Interviewer: An arginine stands out on one strand of our target, just ahead of a proline-rich loop. The protein is a DUF1971 domain-containing protein from an uncultured Roseobacter species.

Its sequence is: MPEGLQKYRETPPFTADDVPPSLLRDHATKEGVWACVCVTDGRISLHIVDDDVEQMHELSSGEKYLVAPMLRHRVALSEDAVFHIEFLQKALESDDDPHD

The starting nanobody is: QVQLQESGGGLVQPGGSLRLSCIASGRTPSTYLLGWFRQVPGKERTFVSGIELKDDSTYYVNSVKGRFTISRDRAKNTVYLQMNSLKPEDTAVYYCAAEISFGAADYWGQGTQVTVSS

Co-folded model of the target and the binder:
Amino acid sequence: MPEGLQKYRETPPFTADDVPPSLLRDHATKEGVWACVCVTDGRISLHIVDDDVEQMHELSSGEKYLVAPMLRHRVALSEDAVFHIEFLQKALESDDDPHD
Amino acid sequence: QVQLQESGGGLVQPGGSLRLSCIASGRTPSTYLLGWFRQVPGKERTFVSGIELKDDSTYYVNSVKGRFTISRDRAKNTVYLQMNSLKPEDTAVYYCAAEISFGAADYWGQGTQVTVSS
């Protein structure tokens, strides 16, 4: 986990029956937004797409994968997959630094 | 197509309160999240607070927990951000955002300025 990330949102669980369609197509988060794919049951194939190169990461129950901002990706689900998404951003600058 | 209209910004002294409103209008398919982001000049927009429309779960960044409260009126398609105990560091343009495509803030309002200064 990159330093300074703060989770600000955790979705309810998704299944093959209610997974948002945008997750099944190539998509990316906005600048400054990390997304963590968190699998609780079944399997998910996470496809990372960078120009012409595609990498696949298989995630099983209990596994997580942190997707960087603006990185194109999509998921493919087994019929029994259950997962949720955590969204993170870098925390605002701390006031506890006594510089100046 | 969804249109968002913010209101309620202004100038307030430290410790003061403001209530932001955001009215969503137009035809909307399922919306996953309504919420607020804020932007300080020279920096990216950052999440402040949001409400999941599936189950009304609410989210807050740590710097506003206990001071800001998000709520909504389903009948009016309106989300509110009650901002109490305002600090100078809360000064920013506040944007209402709607998430129609999951994981993306697809629609934004025009922004409303909140200035906390003595």

What kind of evidence do we have?

Designer: All structures and effects are computed, not measured by experiment. Numbering runs sequentially along each chain, without an antibody scheme. Each step mutates the parent, meaning the best design so far.

Interviewer: Where does Tyr59→Trp, in the binder's CDR2, land relative to the start?

Designer: Above it, in the predictions. The start has no reliable binding pose, whereas Trp59 rests against the target's Arg9 and Glu10. The broad indole ring probably gives those long side chains a surface to lie on. This becomes the parent.

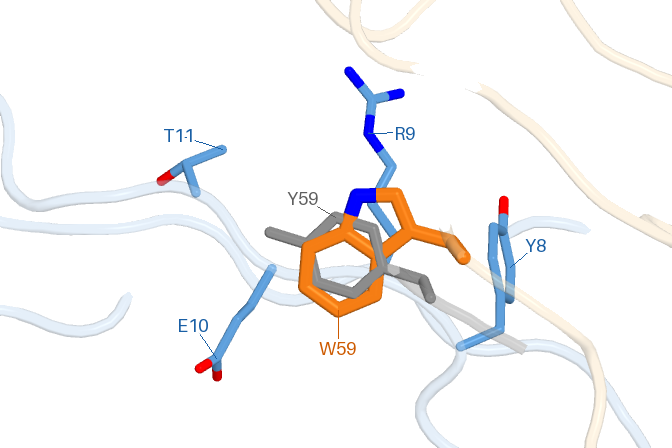
Tyr59→Trp near target Tyr8, Arg9, Glu10 and Thr11, with the old side chain gray, the new one orange and the target's residues blue. In every panel, a dashed line is a polar contact in that particular model; the text follows the consensus of the predictions, so the two can differ.

Interviewer: Does binding rise after Ser101→Thr, in CDR3?

Designer: No, predicted binding stays flat. Either residue only grazes the target's Ser22, so the added methyl seems to find little to do in this parent.

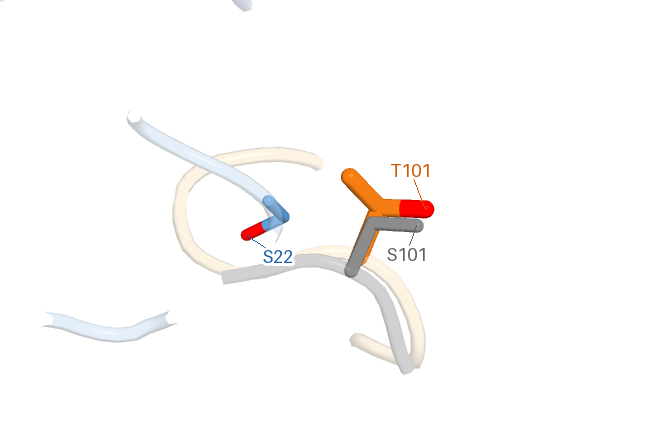
Ser101→Thr beside target Ser22.

Interviewer: Does binding survive Leu33→Arg, in CDR1, intact?

Designer: No, it is predicted to weaken sharply. Leu33 lies against the target's Arg9, and the variant has no dependable pose. Putting one positive charge beside another is a plausible cause.

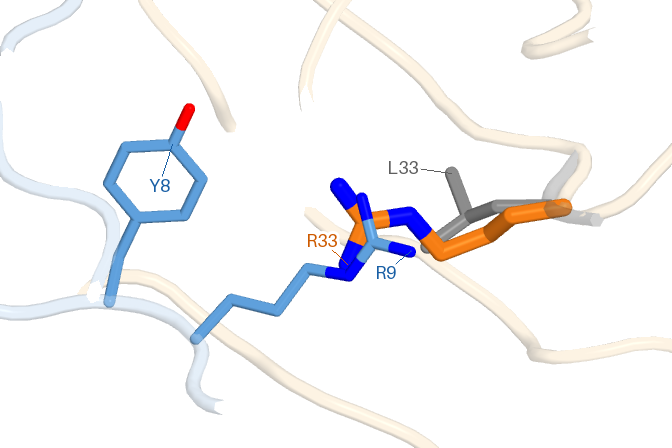
Leu33→Arg laid onto the parent's pose, with target Tyr8 and Arg9.

Interviewer: Is Ser101→Ile expected to increase affinity?

Designer: No change is expected. Like serine, isoleucine merely brushes the target's Ser22. The parent stays.

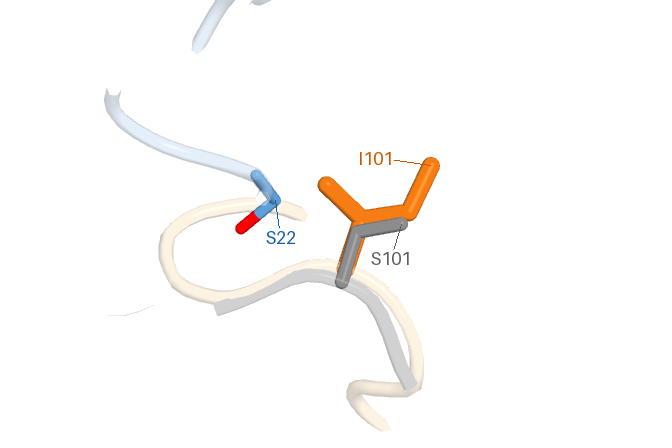
Ser101→Ile beside target Ser22.

Interviewer: Does Gly103→Arg, in CDR3, favor or disfavor binding?

Designer: Neither, as modelled. Glycine skims the target's Ala28, Thr29 and Phe87, while arginine settles against His27. Binder Ala104 gains contact with Val33, and the backbone hydrogen bond to Ser22 passes from binder Phe102 to Ser101. However, Phe102 loses the target's Leu23, and framework Phe37 loses Lys30. The exchange appears to cancel out, so glycine stays.

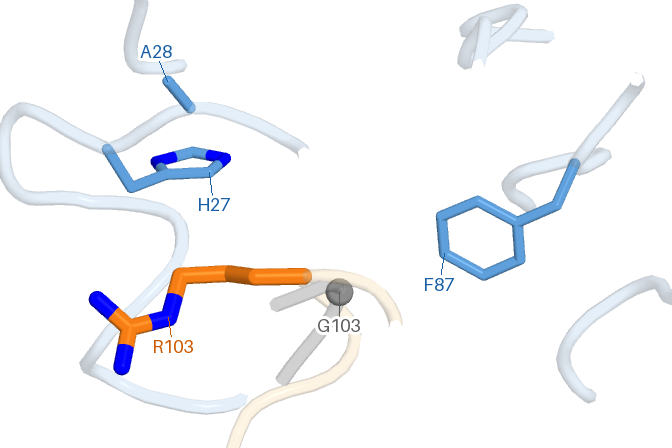
Gly103→Arg with target His27, Ala28 and Phe87.

Interviewer: Would I regret ordering Leu33→Glu?

Designer: Probably, since predicted binding gets much worse. Glutamate might seem a natural partner for the target's Arg9, but replacing leucine leaves no trustworthy pose. With both charges faring badly, nonpolar packing may be what matters here.

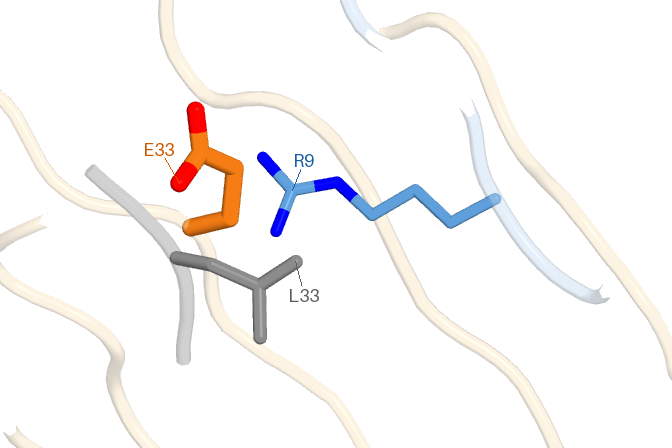
Leu33→Glu beside target Arg9.

Interviewer: Where does Leu33→Gly land?

Designer: Below the parent in the predictions, though by less than the charged variants. Glycine has no side chain to lay against the target's Arg9, and the pose is again uncertain. A gap may cost less than a misplaced charge.

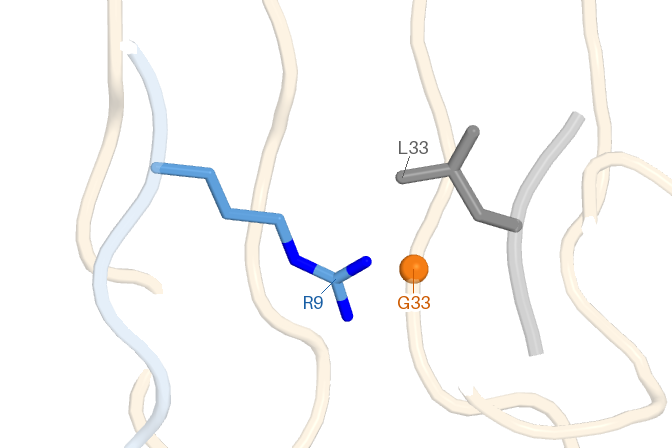
Leu33→Gly beside target Arg9.

Interviewer: Does binding rise after Glu99→Asp, in CDR3?

Designer: No, it is predicted to fall steeply. Glu99 forms a salt bridge with the target's Arg9, while the aspartate variant finds no settled pose. The charge is the same but the side chain is one carbon shorter, which suggests that reach matters.

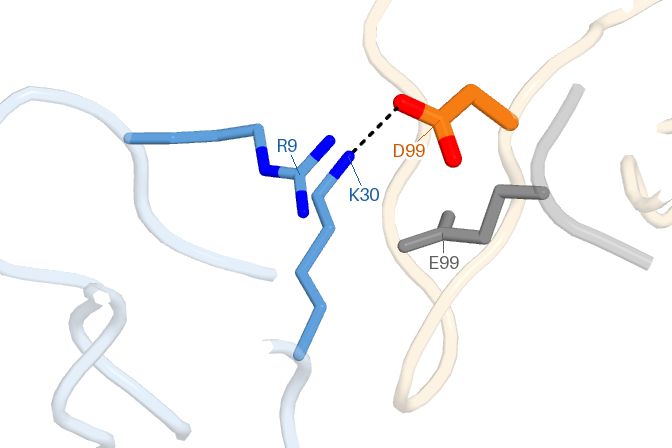
Glu99→Asp with target Arg9 and Lys30.

Interviewer: Does binding survive Phe102→Pro, in CDR3?

Designer: Yes, and it is predicted to improve greatly. Phenylalanine touches the target's Thr11, Phe14, Pro20, Leu23 and Phe87, and its backbone hydrogen-bonds to Ser22. Proline keeps only Pro20 and Phe87, but neighbors gain. Binder Ser101 now hydrogen-bonds to Ser22, and in CDR2, Glu52 meets Pro12 and Lys54 forms a salt bridge with Asp18. The compact, rigid ring may let both loops seat better. This is the new parent.

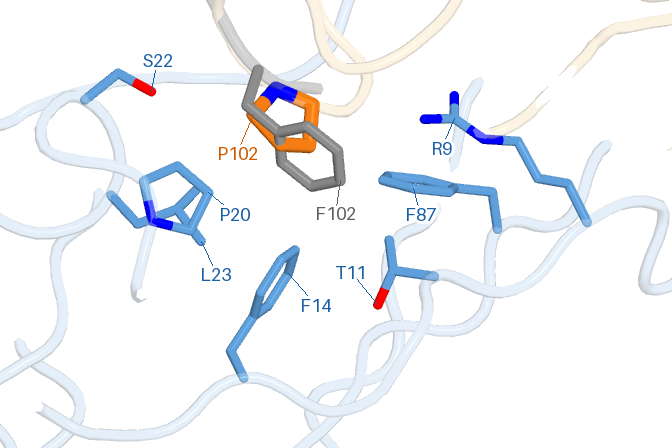
Phe102→Pro with target Arg9, Thr11, Phe14, Pro20, Ser22, Leu23 and Phe87.

Interviewer: Is Asp55→Ile, in CDR2, expected to increase affinity?

Designer: No, a decrease is expected. Both residues touch the target's Pro12, and the backbone of binder Arg45 gains a hydrogen bond to Lys30. But binder Tyr32 leaves Pro20, Glu52 leaves Pro12, and the bridge from Lys54 to Asp18 breaks. Aspartate may help hold its loop in place.

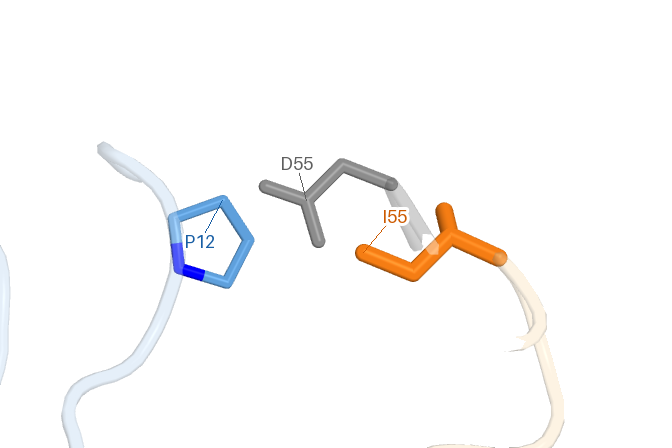
Asp55→Ile beside target Pro12.

Interviewer: Does Lys54→Phe favor or disfavor binding?

Designer: It probably disfavors it, though this prediction is less certain. Lysine lies along the target's Pro12 and Phe14, hydrogen-bonds to the Pro13 backbone and pairs with Asp18. Phenylalanine retains only Pro12, having no amino group for those polar partners. Lysine stays.

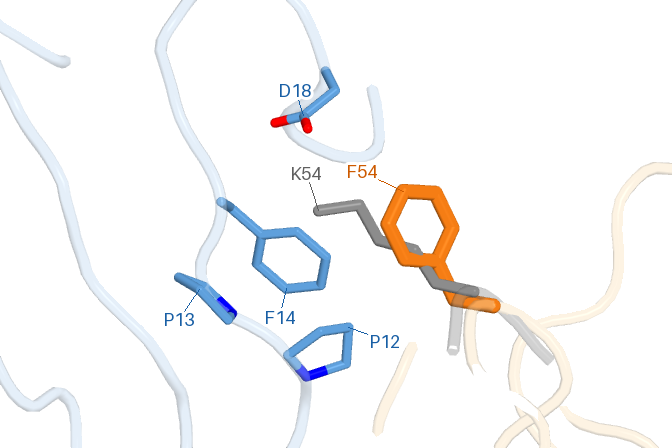
Lys54→Phe with target Pro12, Pro13, Phe14 and Asp18.

Interviewer: Is Leu33→Ile an order I'd regret?

Designer: Probably, as modelled binding is far worse. Isoleucine still touches the target's Arg9, and the only contact lost is between binder Glu52 and Pro12, which hardly explains so large a drop. Branching nearer the backbone may fit poorly, so being nonpolar seems insufficient.

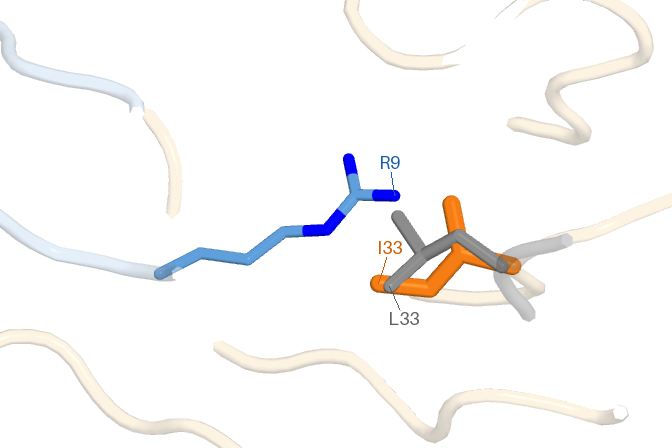
Leu33→Ile beside target Arg9.

Interviewer: Where does Leu33→Arg land now that the parent carries Pro102?

Designer: Far below it, by prediction. Leucine's contact with the target's Arg9 again gives way to an uncertain pose, so the altered CDR3 does not rescue arginine.

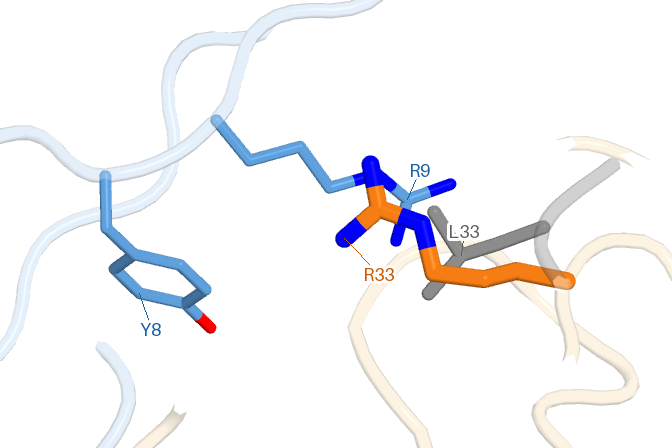
Leu33→Arg with target Tyr8 and Arg9.

Interviewer: And does binding rise after Ser101→Thr in this parent?

Designer: Yes, a large rise is predicted. Serine already hydrogen-bonds to the target's Ser22. Threonine keeps that bond and also nestles against Ser22 and His27. The same mutation was neutral beside Phe102, so Pro102 presumably positions the residue where its methyl is useful. Thr101 is carried forward.

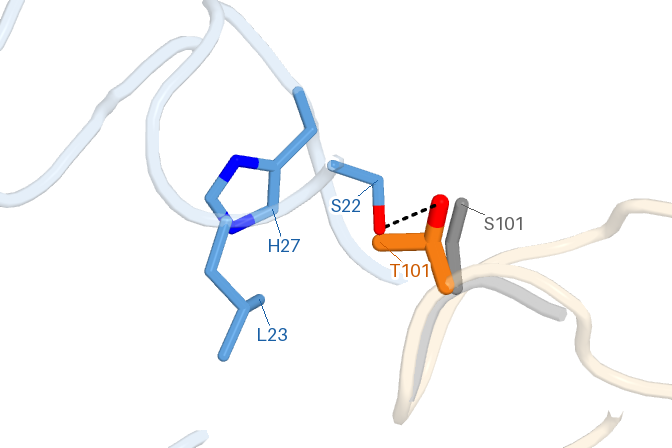
Ser101→Thr with target Ser22, Leu23 and His27.

Interviewer: Does binding come through Glu52→Tyr intact?

Designer: No, it weakens greatly in the model. Glutamate forms a salt bridge with the target's Arg9 and touches Thr11 and Pro12. Tyrosine instead leans on Glu10 and hydrogen-bonds to its backbone, while framework Phe47 picks up Arg9. Those contacts apparently cannot replace the charge pair and the hold on the loop.

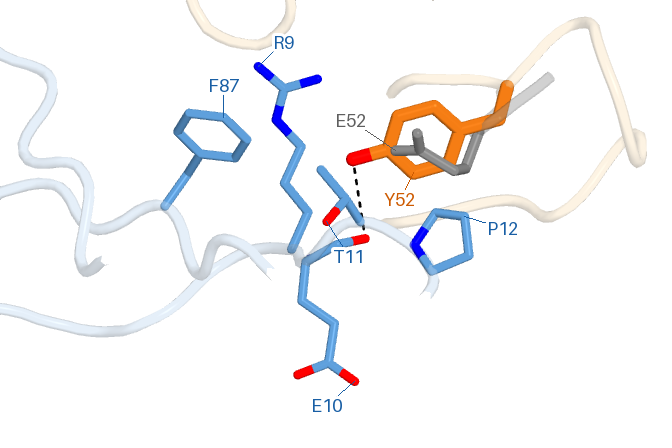
Glu52→Tyr with target Arg9, Glu10, Thr11, Pro12 and Phe87.

Interviewer: Should we expect higher affinity from Asp55→Ser?

Designer: No, a large decrease is expected. Aspartate rests on the target's Pro12, but serine makes no lasting contact. Binder Glu52 loses Thr11 and Pro12, and Lys54 also loses Pro12, although Phe47 gains Arg9. As with isoleucine, the neighbors suffer, suggesting that Asp55 supports the arrangement of CDR2.

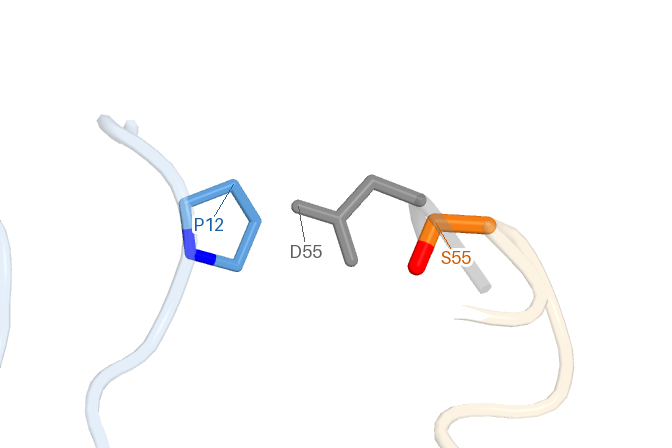
Asp55→Ser beside target Pro12.

Interviewer: Which design comes out best overall?

Designer: The one carrying Tyr59→Trp, Phe102→Pro and Ser101→Thr. It is predicted to bind far better than the start, with a well-defined interface.

Its sequence is: QVQLQESGGGLVQPGGSLRLSCIASGRTPSTYLLGWFRQVPGKERTFVSGIELKDDSTWYVNSVKGRFTISRDRAKNTVYLQMNSLKPEDTAVYYCAAEITPGAADYWGQGTQVTVSS

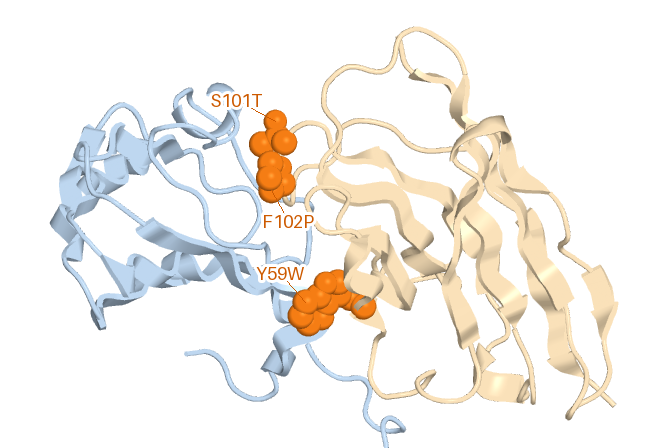
The final complex, with the target pale blue, the binder pale orange and the side chains that differ from the start as orange spheres.

Interviewer: So what does this target want from a binder?

Designer: The predictions favor surrounding the target's Arg9 with both packing and charge. Binder Leu33 and Trp59 supply the surfaces, and Glu52 and Glu99 supply the salt bridges, with Glu99 also reaching Lys30. Along the target's loop from Pro12 to Asp18, they favor Lys54 for its long, positive side chain, with Asp55 beside it.

In CDR3, they favor compact Pro102 against the target's Pro20, Leu23 and Phe87, together with Thr101, whose hydroxyl and methyl suit Ser22 and His27. The target's Lys30 also meets the backbone of binder Gly103 and lies against Phe37, Ala105 and Trp108, though of these only position 103 is varied here.

The predictions argue against adding charge, removing the side chain or shifting its branch at position 33, shortening Glu99, replacing Asp55 with isoleucine or serine, and putting an aromatic in place of Glu52 or, less certainly, Lys54. They also favor revisiting a neutral mutation once its neighbor has changed.